# Interface edits in an antibody Fv designed against a PqqD family protein

The target was a PqqD family protein from Lachnospiraceae.

Target sequence: MKRYQLRYAAGTYWLSDTNPEGSVIPRPLELNETATEIWKMLEDGKKTEEIAEIFSEGNEGQKKEIQHDIEQFIDQLRQNNIDI

Starting Fv, numbered sequentially along each chain: VH: DVQLQESGPSLVKPSQTLSLTCSVTGDSVSKKIWSWIRKFPGNRLEYMGYVNIFDNTGYNPSLKSRISITRDTSKNQYYLDLNSVTTEDTATYYCANNGLQYWGQGTLVTVSA VL: DIVLTQSPATLSVTPGNSVSLSCRASQSVGTYLHWYQQKSHESPRLLIKAASTRVSGIPSRFSGSGSGTDFTLSINSVETEDFGMYFCQQSYSSPATFGGGTKLEIK

Structure prediction before any mutation:
Amino acid sequence: MKRYQLRYAAGTYWLSDTNPEGSVIPRPLELNETATEIWKMLEDGKKTEEIAEIFSEGNEGQKKEIQHDIEQFIDQLRQNNIDI
Amino acid sequence: DVQLQESGPSLVKPSQTLSLTCSVTGDSVSKKIWSWIRKFPGNRLEYMGYVNIFDNTGYNPSLKSRISITRDTSKNQYYLDLNSVTTEDTATYYCANNGLQYWGQGTLVTVSA
Amino acid sequence: DIVLTQSPATLSVTPGNSVSLSCRASQSVGTYLHWYQQKSHESPRLLIKAASTRVSGIPSRFSGSGSGTDFTLSINSVETEDFGMYFCQQSYSSPATFGGGTKLEIK
Repeated sequence: MKRYQLRYAAGTYWLSDTNPEGSVIPRPLELNETATEIWKMLEDGKKTEEIAEIFSEGNEGQKKEIQHDIEQFIDQLRQNNIDI
Repeated sequence: DVQLQESGPSLVKPSQTLSLTCSVTGDSVSKKIWSWIRKFPGNRLEYMGYVNIFDNTGYNPSLKSRISITRDTSKNQYYLDLNSVTTEDTATYYCANNGLQYWGQGTLVTVSA
Repeated sequence: DIVLTQSPATLSVTPGNSVSLSCRASQSVGTYLHWYQQKSHESPRLLIKAASTRVSGIPSRFSGSGSGTDFTLSINSVETEDFGMYFCQQSYSSPATFGGGTKLEIK
């Protein structure tokens, strides 16, 4: 039941939409290692605050800053038609 | 196990740039947030700043115009550059993970003419 | 910046006795207060995170308490390997800051 598929090819990671309406993976999005790690956590159902807590390791000031960065990453995914 | 090790010059002249490298083993620089801390003579510790997984940085305001923290994920290293040093920058410099649980052994940098 | 004031600056103790070290923050840091030990020529060692959580491998004679502005590190039955510097550190507000330290020395 995964709408989005992550795979490794050509030396990097690709995220593609398996939406049945198109029959074709319409535009795979290249993800670097960092983006791939964030994607895996989002796919596991983690909320952005939880992901930020994992990276901040108990630093409350940094948690807010990294949570903002993660939210910007999600916005970029949505601009590429990846609905999460 | 995560291990960190500082490297770089032990003596820097005033007005020059202090440049240090932290080599990380047992963990990935690209996937974590990494820090620099220094300890002055007299046992005063100062948190200098960090670089995060998006290459964004947070610097101590006391250093903001002089400090740069960068990383090279292909070498699994991150770096400290401190510009325009004075003798007041003489300290032991530590690299550490974000949680400040894993520290390098520290390197003494003396700023002297 | 949040200022952390540690007291006393020096604490002399006979091994076997218990001590308490104080850290006071200039404003509330919640429970985002951590304790470190640093012996001569060594890197800091994290003892207690989040005010009261002992890090794995730290002896049970170390304990932390407090929240907000007043924090205490307690060492029950001090051993000879416990002598050295102790620092508190807050991670609530950027920049992170350290206290000035308490030196624990043999009486």

All structures and effects on binding were predicted by a model, and none was measured.

## The heavy-chain CDR-H1 and CDR-H2 loops

The first variant, heavy Tyr50→Leu, underperformed the starting design in silico. In CDR-H2, the tyrosine had rested against target Gln62 and hydrogen-bonded to target Glu65. Leucine has no hydroxyl for that bond, a possible cause, although its own placement was uncertain.

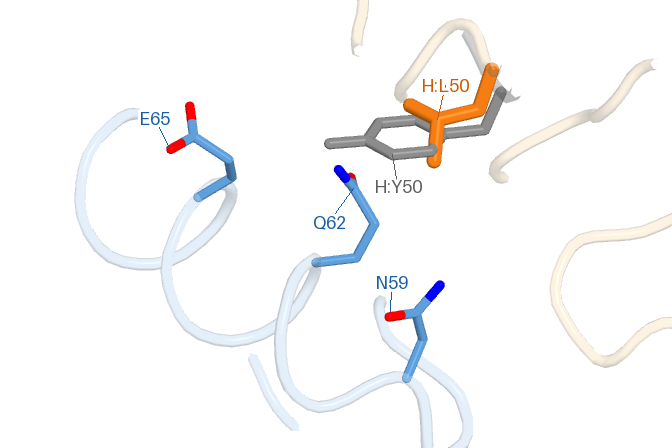
Heavy Tyr50→Leu, with the old side chain in gray, the new one in orange and target Asn59, Gln62 and Glu65 in blue. Throughout, dashed lines are the polar contacts of just the one model drawn; the text counts only contacts that most of the models share.

Heavy Asn56→Trp, in the same loop, was computed to be unfavorable. The asparagine had hydrogen-bonded to target Asp69. Tryptophan could not be positioned reliably, and it may have suited the carboxylate less well than a compact amide.

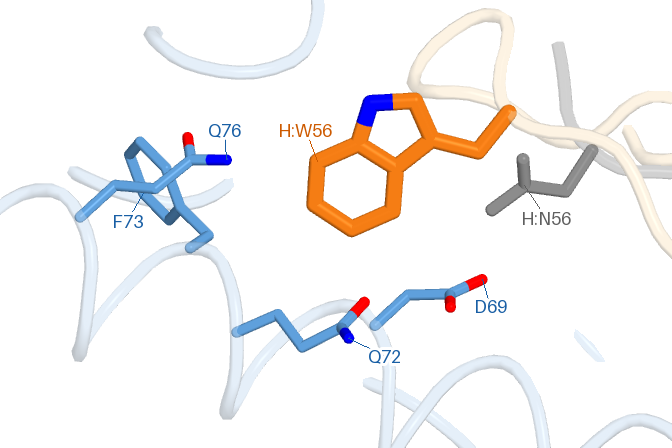
Heavy Asn56→Trp beside target Asp69, Gln72, Phe73 and Gln76.

In CDR-H1, heavy Lys32→Phe was inferior by the score. The lysine had only grazed target Glu57, and the new geometry was unresolved. Removing a positive charge near this glutamate plausibly contributed.

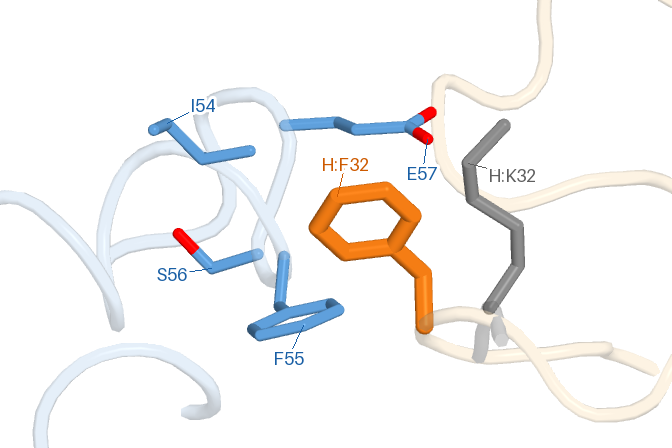
Heavy Lys32→Phe, laid onto the earlier design's pose, with target Ile54, Phe55, Ser56 and Glu57.

## The light-chain loops and their heavy-chain partners

Heavy Tyr50→Gly together with light Ser94→Asp underperformed in silico. Glycine removed the side chain that had met target Gln62 and Glu65, while aspartate added negative charge in CDR-L3, where serine had brushed target Gly61 in an acidic stretch. Neither new residue was placed with confidence, and either edit could have been responsible.

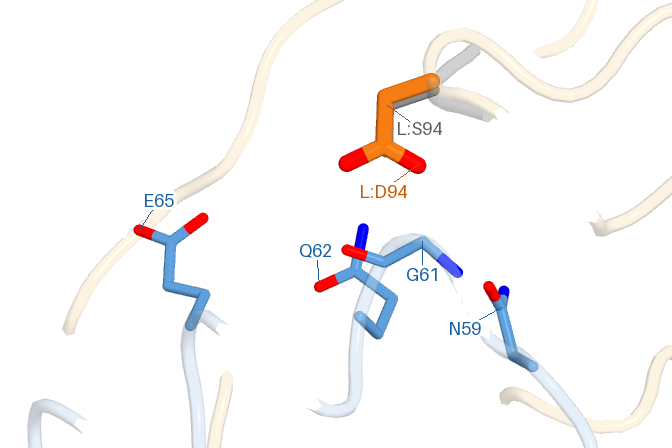
Light Ser94→Asp near target Asn59, Gly61, Gln62 and Glu65.

The pairing of heavy Ser30→Tyr and light Ser91→Ala was computed to be unfavorable. Heavy Ser30 had hydrogen-bonded to target Glu33 and, through its backbone, to target Thr34, while light Ser91 had engaged target Gly58 through Glu60. Losing either small hydroxyl-bearing side chain might have mattered, but no dependable structure was available to separate the effects.

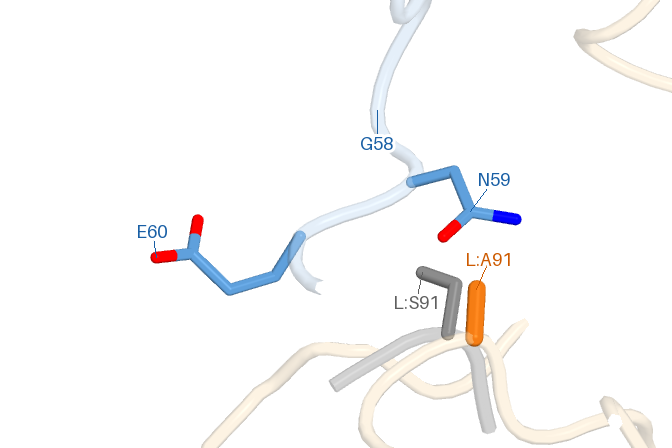
Light Ser91→Ala with target Gly58, Asn59 and Glu60.

A variant carrying heavy Phe54→Tyr and light Tyr32→Leu proved inferior by the score. The phenylalanine had occupied a largely nonpolar patch around target Ile66, Ile70 and Phe73, where an added hydroxyl might fit poorly. In CDR-L1, leucine could not reproduce the tyrosine's hydrogen bond to target Glu60. With the new contacts uncertain, both explanations remained open.

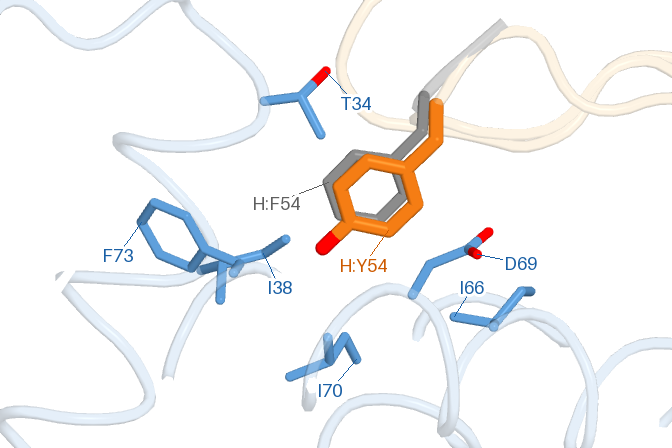
Heavy Phe54→Tyr among target Thr34, Ile38, Ile66, Asp69, Ile70 and Phe73.

Light Ser91→Asn with light Tyr92→Lys outperformed the starting design in silico, and this variant became the working design. Light Asn91 lost serine's hydrogen bond to the target Gly58 backbone but extended the backbone pairing from target Glu60 to include Gly61. Light Lys92 preserved the tyrosine's packing against target Glu60 and its backbone bond to target Gly61. Elsewhere, heavy Lys31 gained a salt bridge to target Glu33, and heavy Tyr47 lost its bond to target Gln62. Both the backbone pairing and the added positive charge may have helped, but neither edit was tested alone.

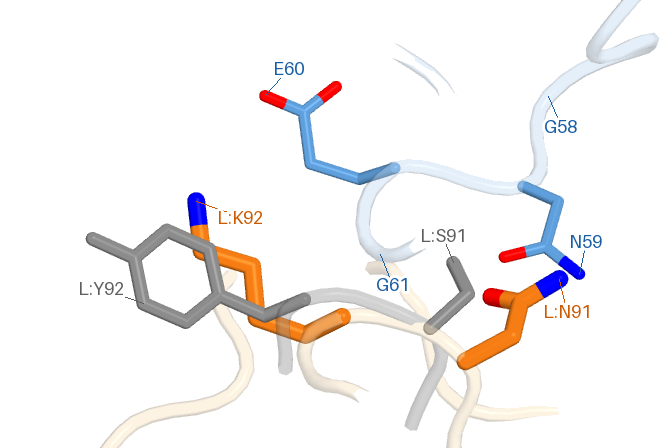
Light Ser91→Asn and Tyr92→Lys along target Gly58, Asn59, Glu60 and Gly61.

## Heavy-chain packing at the center of the site

Heavy Tyr50→Glu underperformed the working design in silico. It replaced the ring lying against target Gln62 with a carboxylate that could repel target Glu65, the tyrosine's hydrogen-bond partner. The prediction was too uncertain to confirm that repulsion.

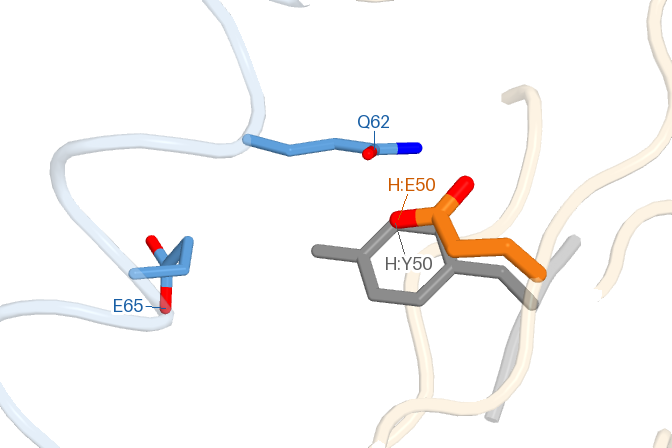
Heavy Tyr50→Glu beside target Gln62 and Glu65.

Combining heavy Ile33→Val with heavy Tyr50→Leu was computed to be strongly unfavorable. Both original residues had packed against target Gln62, and neither replacement was reliably located. The leucine alone had cost less, which hinted that shortening heavy Ile33 added to the loss, although that earlier test used a different background.

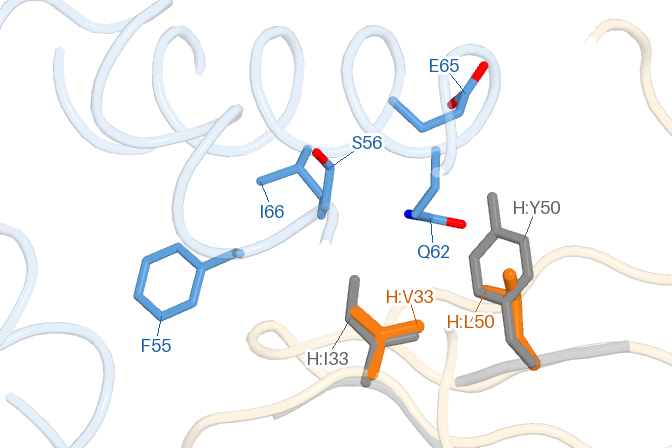
Heavy Ile33→Val and Tyr50→Leu with target Phe55, Ser56, Gln62, Glu65 and Ile66.

Heavy Phe54→Val was far inferior by the score. In the working design, the ring spanned target Ile38, Asp69, Ile70 and Phe73. Valine's position remained undetermined, but it was probably too short to cover this surface despite being hydrophobic.

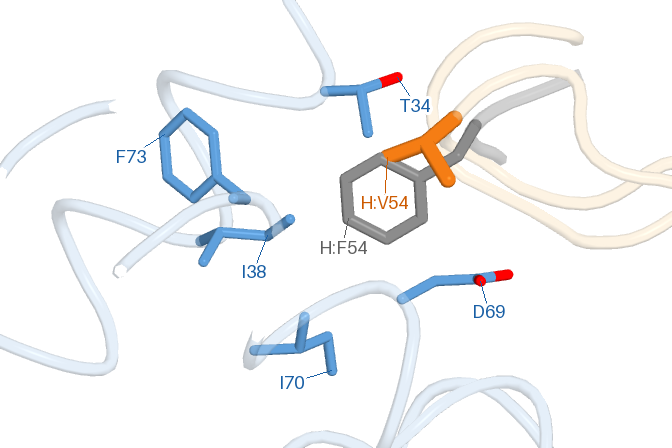
Heavy Phe54→Val among target Thr34, Ile38, Asp69, Ile70 and Phe73.

With heavy Ile33→Asn, the Fv underperformed in silico. A polar amide replaced the hydrocarbon that had lain against target Gln62. The result suggested a preference for nonpolar packing, though asparagine's contacts could not be established.

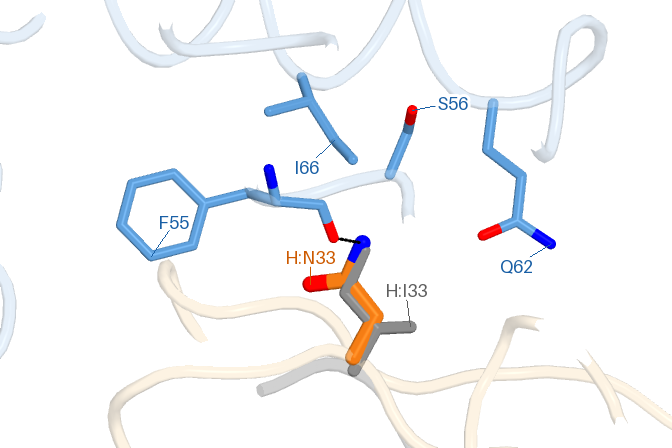
Heavy Ile33→Asn near target Phe55, Ser56, Gln62 and Ile66.

## The target's Glu57 loop and neighboring helices

In CDR-H3, heavy Asn98→Thr was superior by the score and entered the working design. Threonine kept the hydrogen bond to target Gln62 and traded one to the target Ser56 backbone for packing against target Ser56 and Glu57. That glutamate also gained a salt bridge from heavy Lys32 and a hydrogen bond from heavy Asn97, while heavy Tyr47 recovered its bond to target Gln62. The short, branched side chain may have seated CDR-H3 more snugly.

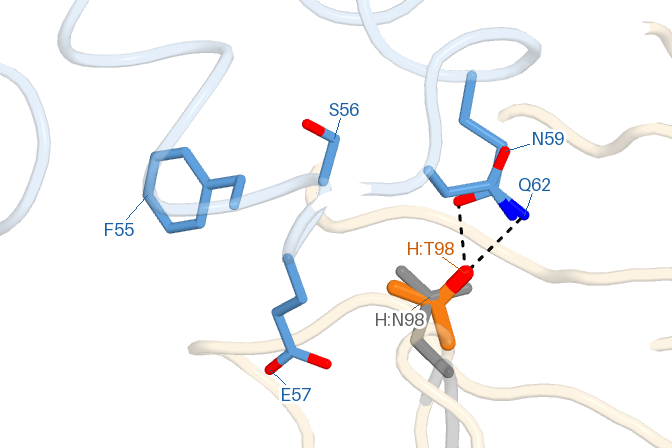
Heavy Asn98→Thr with target Phe55, Ser56, Glu57, Asn59 and Gln62.

Heavy Ile33→Thr was computed to be unfavorable. The isoleucine by then lay against target Phe55 and Ile66, whereas threonine hydrogen-bonded to the target Phe55 backbone. Other contacts came and went, with the salt bridge from heavy Lys32 to target Glu57 among the losses. The new polar bond apparently did not repay the lost hydrophobic packing.

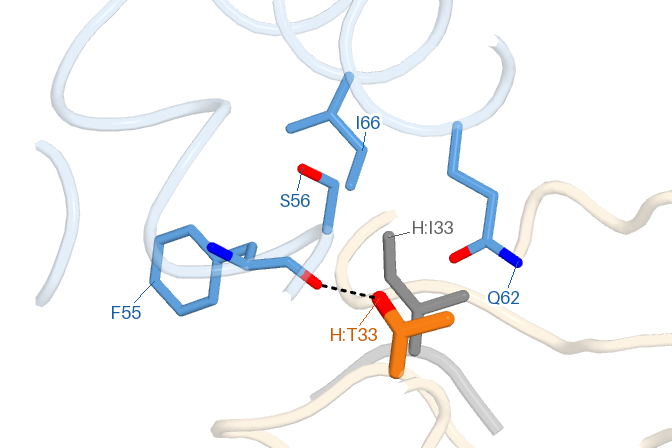
Heavy Ile33→Thr beside target Phe55, Ser56, Gln62 and Ile66.

Together, heavy Ser30→Thr and light Tyr32→Asp underperformed in silico. Threonine retained serine's contacts with target Glu33 but lost the backbone bond to target Thr34. Aspartate put a negative charge beside target Glu60, where tyrosine had packed and hydrogen-bonded. Light Lys92 gained a salt bridge to that glutamate, but light Asn91 lost its bonds to the target backbone. Charge repulsion was a plausible cause, although the edits were not separated.

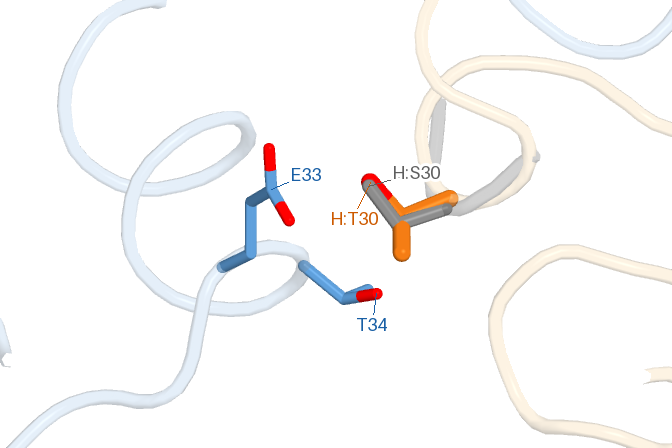
Heavy Ser30→Thr next to target Glu33 and Thr34.

Heavy Thr98→Ser was far inferior by the score. Serine kept the bond to target Gln62 and formed others with target Ser56 and Asn59, but it lost the packing against target Ser56 and Glu57. Asparagine had also lacked that packing, so threonine's methyl group appeared more valuable here than extra hydrogen bonds.

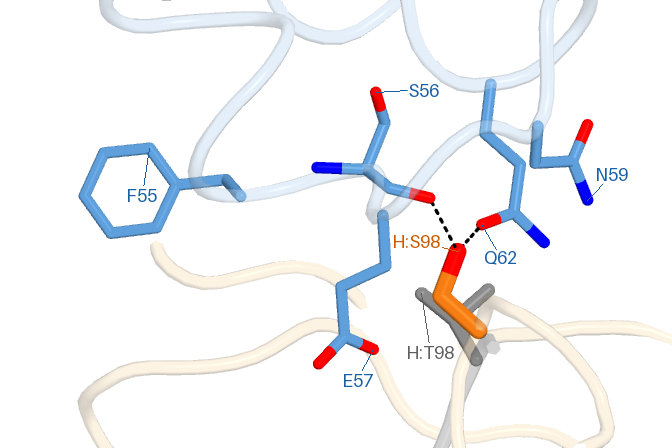
Heavy Thr98→Ser with target Phe55, Ser56, Glu57, Asn59 and Gln62.

Repeated on the updated working design, heavy Phe54→Val underperformed in silico by a wide margin. Phenylalanine had contacted target Thr34, Ile38, Ile66, Asp69, Ile70 and Phe73, of which valine reached only Asp69. This supported the inference that a large ring was needed to bridge the target helices.

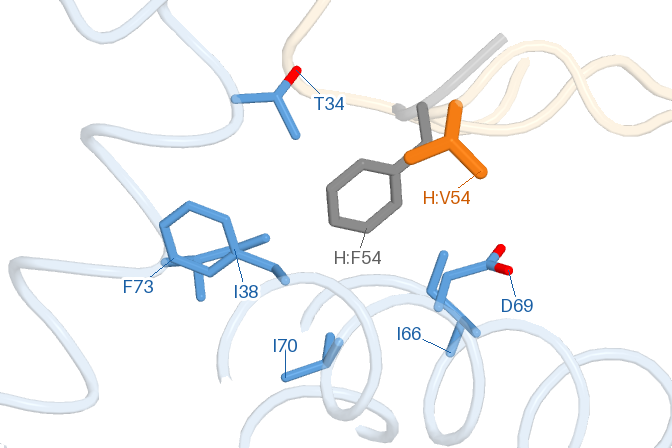
Heavy Phe54→Val amid target Thr34, Ile38, Ile66, Asp69, Ile70 and Phe73.

The edit heavy Lys32→Ala was computed to be highly unfavorable. Alanine could not maintain the salt bridge to target Glu57, and the model settled on no trustworthy arrangement for it. As with phenylalanine at this position, the missing charge was the likely reason.

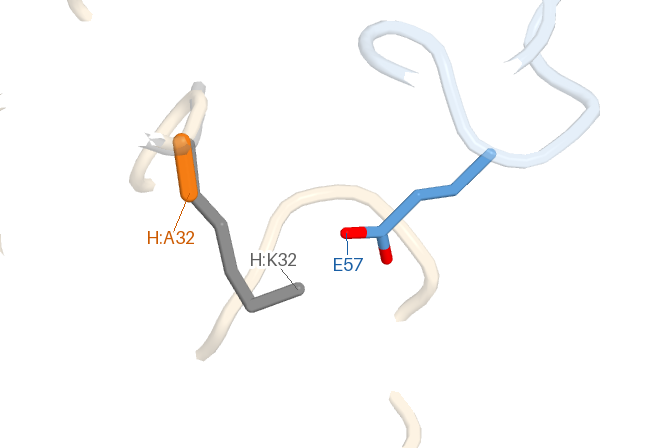
Heavy Lys32→Ala beside target Glu57.

## The CDR-L3 backbone

Light Pro95→Ile outperformed the working design in silico and was retained. Neither residue touched the target consistently, so direct contacts did not explain the gain. The backbones of light Ser93 and Ser94 acquired hydrogen bonds to target Asn59, and heavy Thr98 gained packing against target Gln62. Heavy Ile33 lost contact with target Ile66, and light Asn91 lost its bond to target Gly61. Removing proline's backbone constraint may have let the loop adjust.

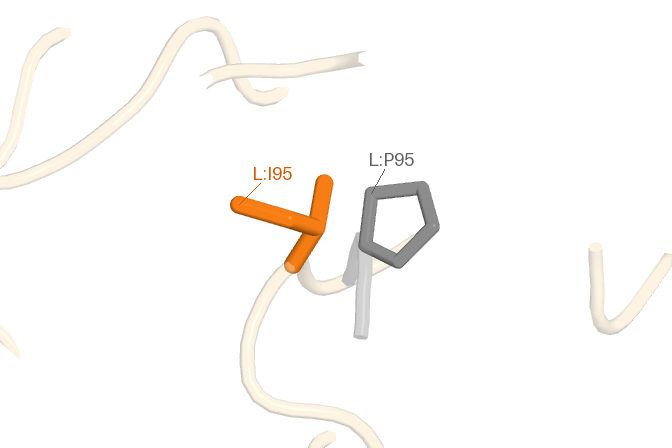
Light Pro95→Ile, with no target residue close enough to be drawn.

## The assembled interface

The best design carried heavy Asn98→Thr and light Ser91→Asn, Tyr92→Lys and Pro95→Ile. It was far superior to the starting design by the score, and its interface was predicted with moderate confidence.

Final sequence: VH: DVQLQESGPSLVKPSQTLSLTCSVTGDSVSKKIWSWIRKFPGNRLEYMGYVNIFDNTGYNPSLKSRISITRDTSKNQYYLDLNSVTTEDTATYYCANTGLQYWGQGTLVTVSA VL: DIVLTQSPATLSVTPGNSVSLSCRASQSVGTYLHWYQQKSHESPRLLIKAASTRVSGIPSRFSGSGSGTDFTLSINSVETEDFGMYFCQQNKSSIATFGGGTKLEIK

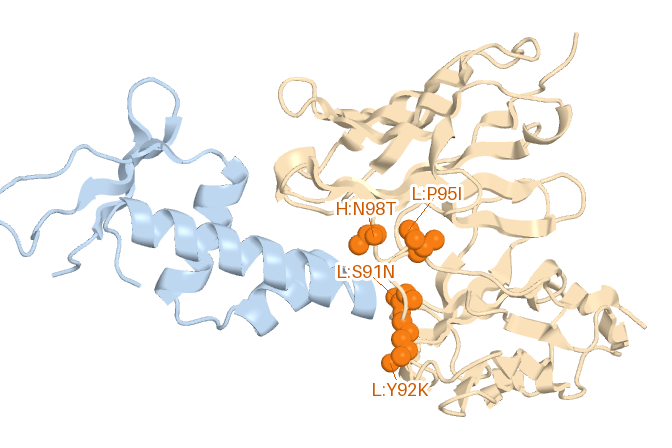
The final complex, with the target in pale blue, the binder in pale orange and side chains that differ from the start as orange spheres.

The predictions favored a binder that combined nonpolar packing with complementary partners for this target's acidic residues. The packing came from a large aromatic ring at heavy 54, isoleucine at heavy 33 and threonine at heavy 98. The preferred polar partners were heavy Lys32 for target Glu57, heavy Tyr50 for target Gln62 and Glu65, and heavy Asn56 for target Asp69. Paired edits gave less direct support for heavy Ser30 and light Tyr32, Asn91 and Lys92. CDR-L3 engaged the target largely through backbone hydrogen bonds and fared better with isoleucine than proline at light 95. The predictions argued against shrinking the packing residues, making heavy 33 polar, removing the charge at heavy 32, or placing acidic side chains near target Glu60 and Glu65.